Researcher: The target is regulatory protein TenI from Clostridia.

Target sequence: MFKLICVTARDLCQEDFLQRIEKLACSRVDEIILREKDLDETAYRALADKVLPLCRRGGVPCTLHTYPRAAENLGLNRLHMPLPLLMEQPELRSEFDVLGTSVHSLEQARSAQELGVDYVTAGHIFPTDCKKGLPPRGPQWLREICRAFNGPVYAIGGIDEGNILSVRQAGASGACIMSGLMACEDVRAKVTALRASAGIDG

Starting binder: FNLRLYLALTPEERARFRAMARALRALQREGRASDEEVKQFYEGFARTGGDLDRFARRFVAYLRRRFGVDASPLLR

Computed backbone of the complex, before any changes:
Amino acid sequence: MFKLICVTARDLCQEDFLQRIEKLACSRVDEIILREKDLDETAYRALADKVLPLCRRGGVPCTLHTYPRAAENLGLNRLHMPLPLLMEQPELRSEFDVLGTSVHSLEQARSAQELGVDYVTAGHIFPTDCKKGLPPRGPQWLREICRAFNGPVYAIGGIDEGNILSVRQAGASGACIMSGLMACEDVRAKVTALRASAGIDG
Amino acid sequence: FNLRLYLALTPEERARFRAMARALRALQREGRASDEEVKQFYEGFARTGGDLDRFARRFVAYLRRRFGVDASPLLR
């Protein structure tokens, strides 16, 4: 099944972040990745403590990002790591049931495969304000990643209703949406539109 | 840490390995186990050649000797 994944960025929210998470957890998103890059581990763990009950109540898995000790301390079996940090700590593969990483090249996808990760995010695919100045990779590159990595590939970067079908057609197993889900007016309507455009409501 | 030996384990064996790693990480979080002891845990698995049962027995014995912790449930 093609997954719709929310990647958080609290500084993009027009409302209280926990209220936004609660709405997302009660929507039809398949997963939330708590990615808050400005927080140190202590602050990140404190935020995760507040986010996790909301995700559990909505039945939506929450994956922590960057801080394996925070995820372990909170009893979680899922972790997403930046690839360079994962390469420095390959033992993390042995500490989590579901381990993912981010790739930006075929070489990184091969490295991720050798590390035995369960999934990769691949980006950025389309132009996005979050990555201004970096050329987007495009759907053809995404197709190459999907052929090279023996597992789920989730596309990220600039994905909206207008292009999400091309992500699925490239062979991706899902899409990660950040600003579109963090900043939109109506979460339920946005998720419905994204799912319809991806062809996953039929 | 020998990733290839770990990846050769069955899913059930990986779950046992994770439980052992988590137990030692908890002791580290409490300030009782050092970074070096965590390093030796991962190196110790490689020294058994990936024999999880032998490694688990050594680890349970180590926890008892070093910390007074009865971790015999990890030998299931």

Modeller: All structures and binding effects here are computed predictions, with no experimental measurements behind them.

Researcher: Suppose R29L is introduced into the binder. What happens to binding?

Modeller: It is predicted to weaken. R29, on the binder's second helix, forms a salt bridge with target E72 and rests against target N73. Leucine has no charge to pair with the glutamate, which may be why this variant has no reliable pose.

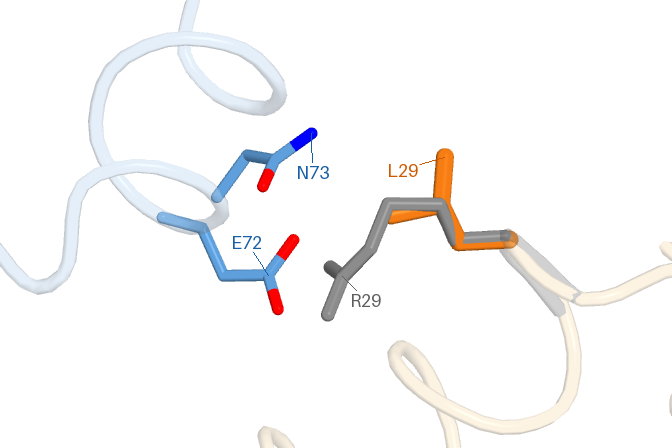
R29L overlaid on the parent pose near target E72 and N73, with the old side chain gray, the new one orange and target residues blue. These views use one predicted model apiece and draw its polar contacts as dashes; only those that persist from model to model count as bonds in the text.

Researcher: With L7V, does the binder hold on more firmly?

Modeller: No, less firmly, by prediction. L7, in the first helix, only grazes target R93, E114 and G116, yet with valine the binding mode becomes uncertain. Such light contacts explain little, though valine is shorter and less suited to helices.

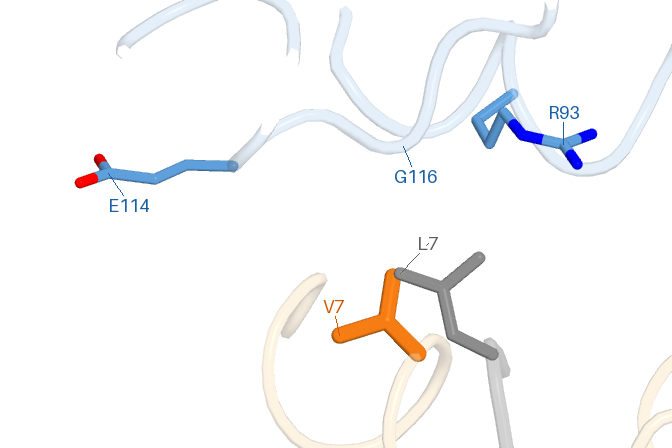
L7V with target R93, E114 and G116.

Researcher: F1I+R22K: keep or toss?

Modeller: Toss; predicted binding worsens, and no dependable pose emerges. In the parent sequence, N-terminal F1 lies against target P90, E91 and S94. R22, in the second helix, leans on target E72 and hydrogen-bonds to the backbone of target L76 and E95. This variant alone cannot show which substitution is responsible.

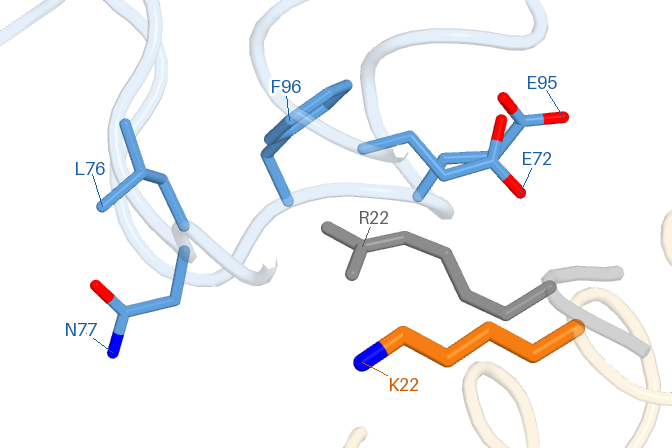
The R22K substitution with target E72, L76, N77, E95 and F96.

Researcher: How would you describe the impact of R22K alone?

Modeller: Negligible, most likely, so the parent sequence stays. Lysine trades arginine's contacts for a hydrogen bond to target N77. Binder R18 shifts from target E95 and F96 toward S94, which binder F1 stops touching. This tolerance points to F1I as the likelier problem in the pair.

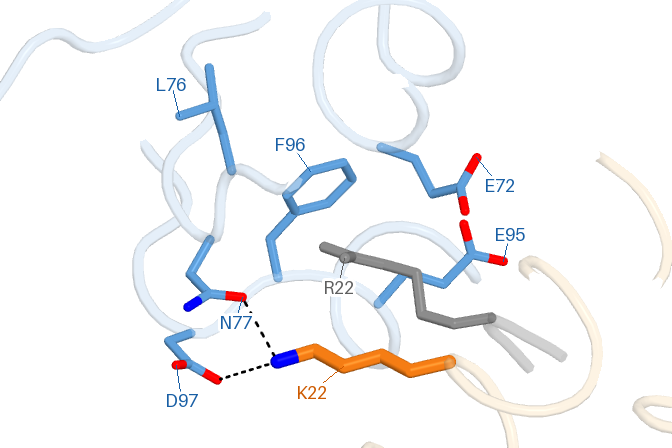
R22K with target E72, L76, N77, E95, F96 and D97.

Researcher: What happens if L74F goes in?

Modeller: Predicted binding improves greatly, and this becomes the parent sequence. Position 74, in a loop near the binder's C-terminus, makes no lasting target contact with either side chain. Elsewhere, binder R18 gains packing against target S94, and binder R25 against target E72. The ring may steady the binder's fold, but the contacts do not establish that.

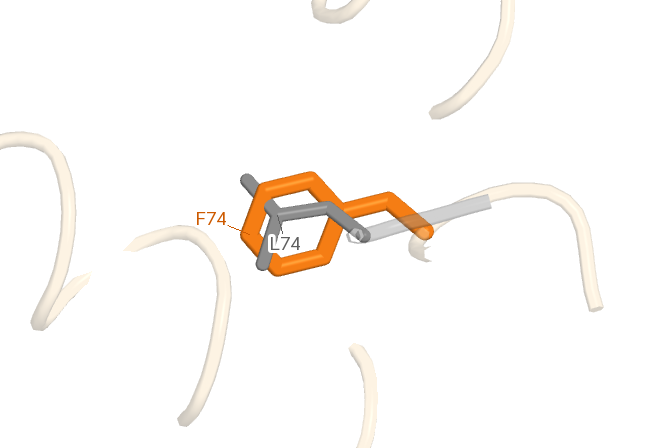
L74F, with no target residue near enough to draw.

Researcher: Would R25K give a firmer hold?

Modeller: No, the predicted hold is far weaker, with no trustworthy pose. R25, in the second helix, forms salt bridges with target E91 and E95 and packs against target E72 and R69, despite the latter's like charge. Lysine keeps the charge but probably cannot span both glutamates as arginine's broad guanidinium group does.

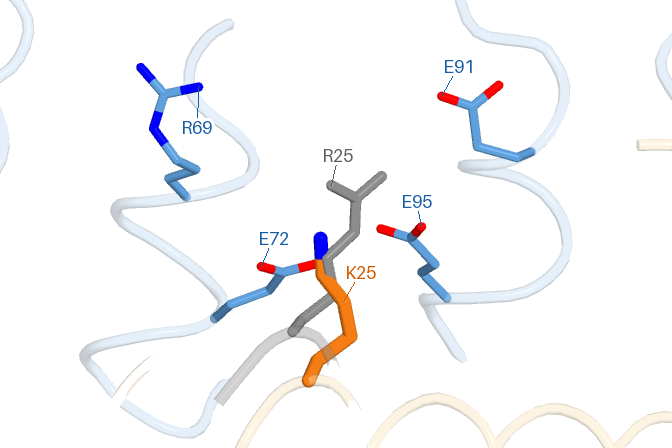
R25K with target R69, E72, E91 and E95.

Researcher: Keep or toss R25Q?

Modeller: Toss; computed binding falls sharply and the pose is again uncertain. Glutamine is shorter and neutral, so it can form neither salt bridge. Taken with lysine, this suggests that the site needs arginine's shape as well as its charge.

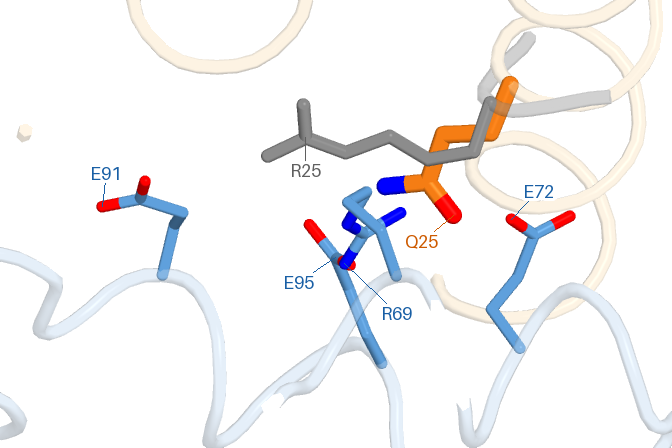
R25Q overlaid on the parent pose, with target R69, E72, E91 and E95.

Researcher: What is the impact of F1Y?

Modeller: Strongly negative, most likely. Tyrosine adds only a hydroxyl to the ring that covers target P90, E91 and S94, yet no convincing pose remains. There may be no room for that polar group.

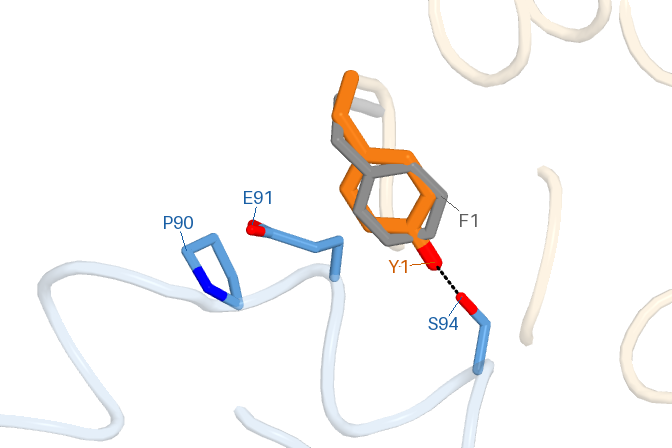
F1Y with target P90, E91 and S94.

Researcher: Suppose the binder carries L3S. What follows?

Modeller: Binding is expected to weaken greatly. L3, in the first helix, packs against target R93 and L115, whereas serine only brushes target E114 and L115. Binder L7 also loses its packing against target R93, and binder R14 comes close to that like charge. Serine seems too small and polar to cover this patch.

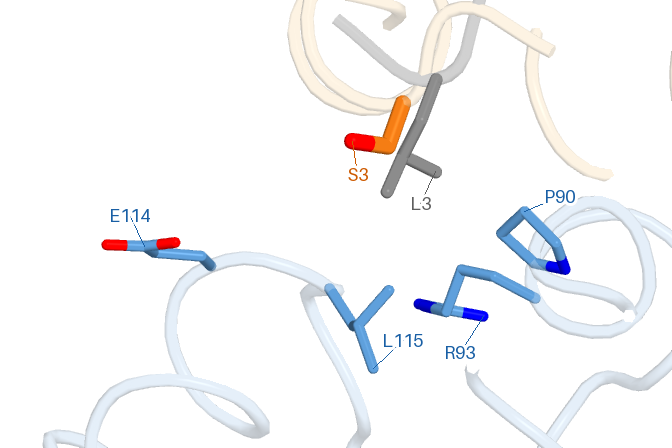
L3S with target P90, R93, E114 and L115.

Researcher: Does F1K make the binder grip more tightly?

Modeller: No, far less tightly in the prediction, which settles on no clear pose. Lysine could in principle pair with target E91, but it gives up the flat, nonpolar face that suits target P90. Phenylalanine's packing appears to matter more than a possible charge pair.

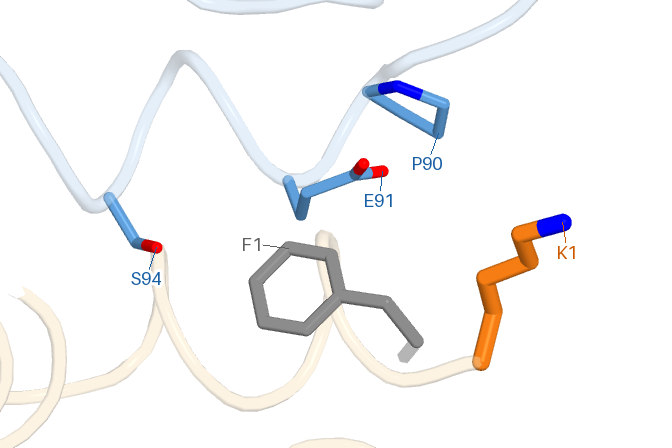
F1K overlaid on the parent pose, with target P90, E91 and S94.

Researcher: And R22L, keep or toss?

Modeller: Keep; predicted binding improves, so R22L joins L74F in the parent sequence. Leucine loses arginine's backbone hydrogen bonds and its contact with target E72, retaining only packing against target E95. Those bonds appear dispensable. A compact, helix-friendly side chain may cost less to settle here than a long, charged one.

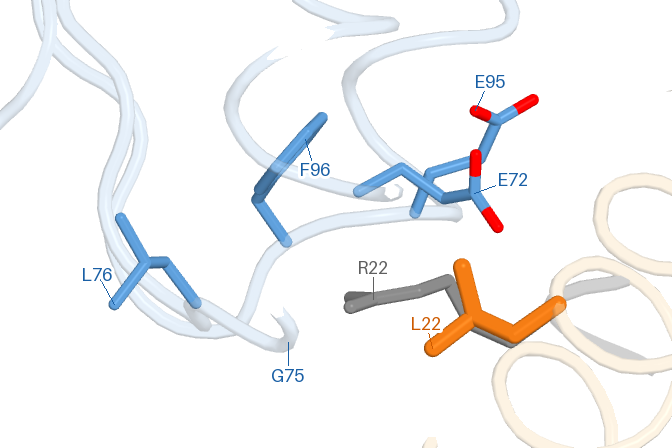
R22L with target E72, G75, L76, E95 and F96.

Researcher: How would you describe the effect of Y6W+L22H?

Modeller: Negative, most likely. In the first helix, tryptophan packs against target R93 and S94 as tyrosine does. Histidine touches target E72 and hydrogen-bonds to the backbone of target E95. Binder F1 gains contact with target S94, but binder L7, R18 and R25 lose their packing against target G116, S94 and E72, respectively. Neither substitution can be singled out.

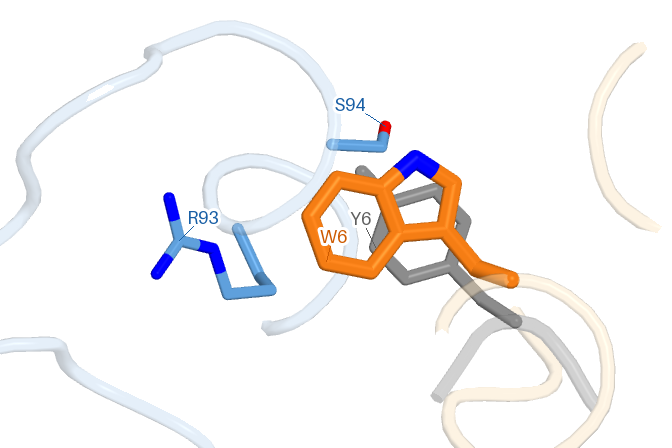
The Y6W substitution with target R93 and S94.

Researcher: What would A26K do to binding?

Modeller: Probably little at all, and the parent sequence keeps alanine. Both side chains, on the second helix, only skim target E72. Lysine forms no salt bridge there, so a nearby opposite charge is not enough by itself.

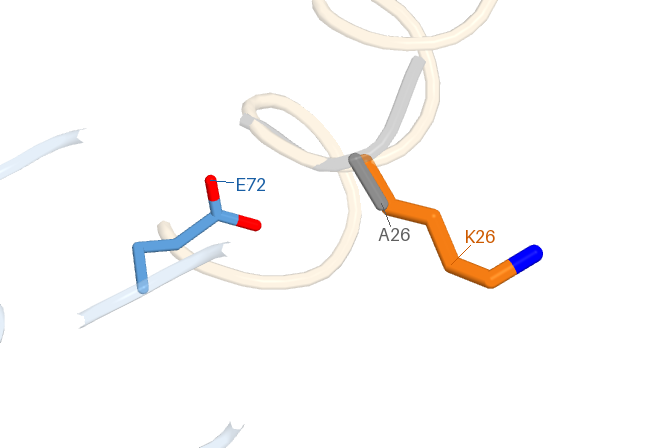
A26K with target E72.

Researcher: With G44S+R58E, is the hold any firmer?

Modeller: Yes, it is predicted to be firmer, and both enter the parent sequence. These positions, in the third and fourth helices, have no persistent target contact before or after, so contacts do not explain the gain. Replacing glycine may stiffen a helix, and glutamate reduces the binder's positive charge, but their contributions cannot be separated.

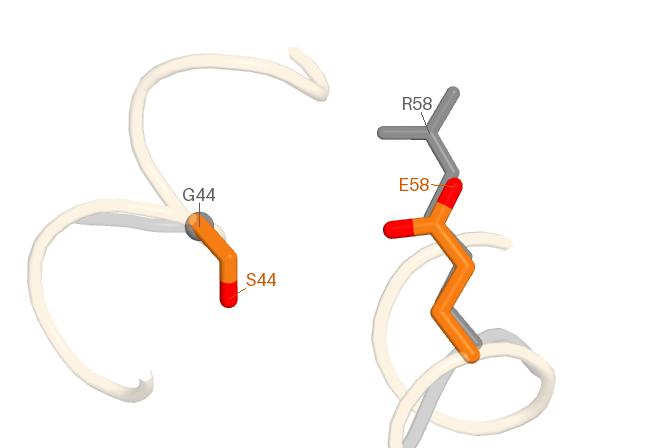
G44S+R58E, with no target residue near enough to draw.

Researcher: R18Q: keep or toss?

Modeller: Toss; predicted binding is far worse, without a credible pose. R18, in the second helix, lies along target E95, F96 and D97 and forms a salt bridge with that aspartate. Glutamine has less reach and no charge, which plausibly undoes this anchor.

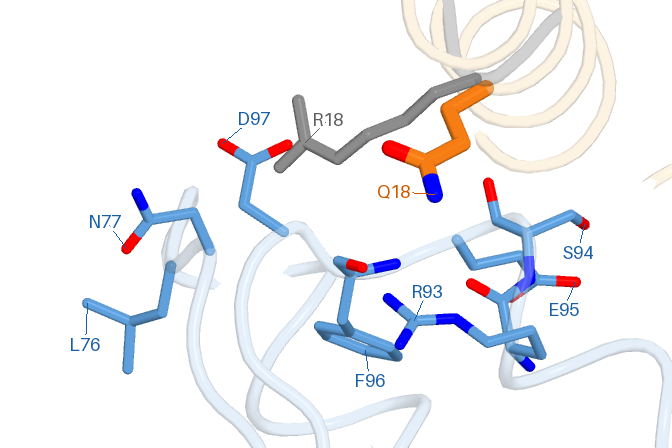
R18Q overlaid on the parent pose, with target L76, N77 and R93 through D97.

Researcher: What impact does Y6N have?

Modeller: Very negative, most likely, and the binder's placement becomes uncertain. Y6 lays its ring against target R93 and S94. Asparagine offers much less surface and is a poor helix former, and either could matter.

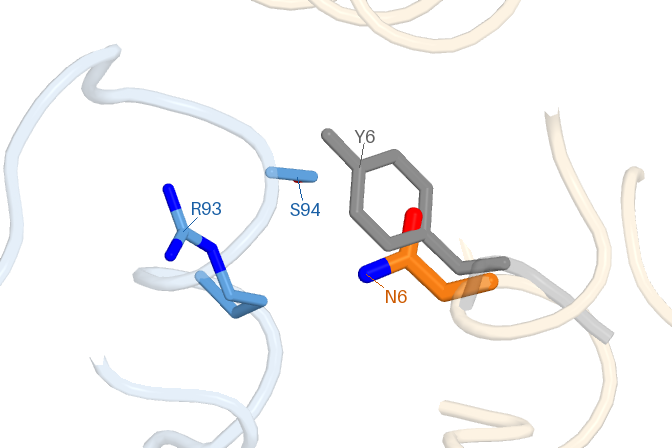
Y6N overlaid on the parent pose, with target R93 and S94.

Researcher: Suppose R18H+R25W is introduced. What happens?

Modeller: Binding is expected to weaken greatly, with no well-defined pose. The pair removes the arginines that bridge to target D97, E91 and E95, and neither ring supplies a dependable positive charge. That fits the single substitutions at both positions, though the loss cannot be divided between them.

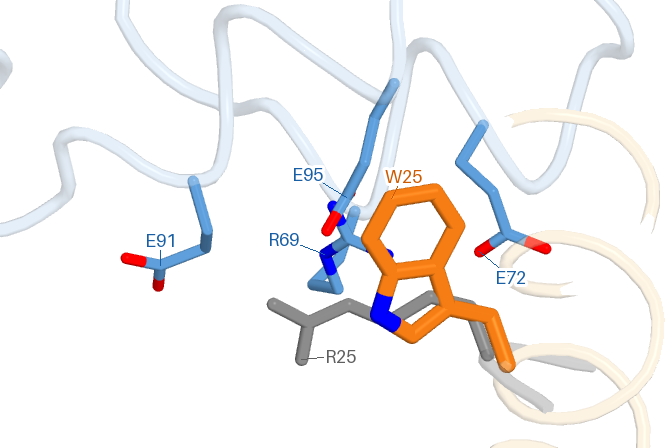
The R25W substitution overlaid on the parent pose, with target R69, E72, E91 and E95.

Researcher: Would L7A+R18L hold the target more firmly?

Modeller: No, far less firmly by prediction, and the pose is unresolved. In the parent sequence, L7 now packs against target R93 and G116, which alanine would struggle to reach. Leucine at 18 cannot pair with target D97. Either change, or both, could be responsible.

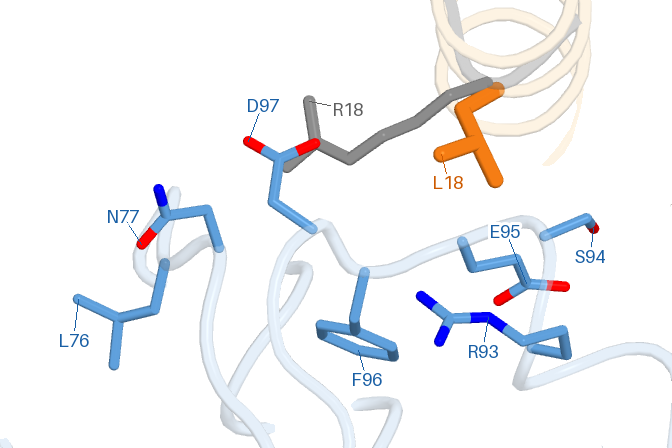
The R18L substitution overlaid on the parent pose, with target L76, N77 and R93 through D97.

Researcher: Which design comes out best overall?

Modeller: The one carrying R22L+G44S+R58E+L74F. It is predicted to bind far better than the starting binder, with a confidently modelled interface.

Final sequence: FNLRLYLALTPEERARFRAMALALRALQREGRASDEEVKQFYESFARTGGDLDRFAREFVAYLRRRFGVDASPFLR

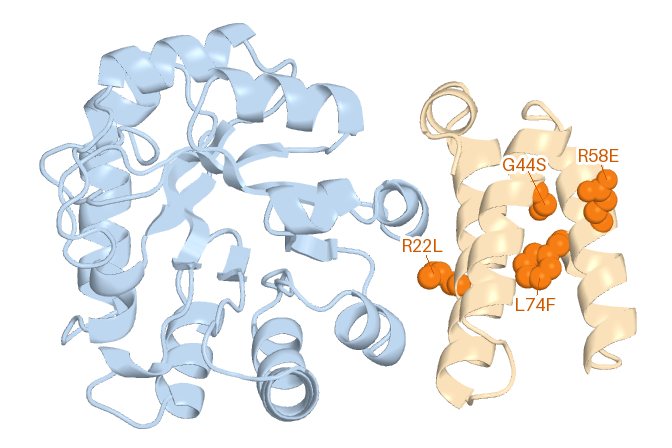
The final complex, with the target pale blue, the binder pale orange and side chains that differ from the start as orange spheres.

Researcher: What does this target want from a binder?

Modeller: The predictions favor arginines at binder positions 18, 25 and 29, facing target D97, E91 with E95, and E72, respectively. Beside them, they favor nonpolar and aromatic packing: binder F1 on target P90 and E91, L3 on R93 and L115, Y6 on R93 and S94, and L7 on R93 and G116. Binder F17 also rests on target S94, and binder Y42 hydrogen-bonds to target E95, though no variant probes either.

Leucine is preferred at binder position 22, while F74 and the S44 and E58 pair appear to help from outside the interface. The predictions argue against replacing the three arginines, even with lysine at 25, shrinking the first helix's packing residues, or adding polarity at position 1.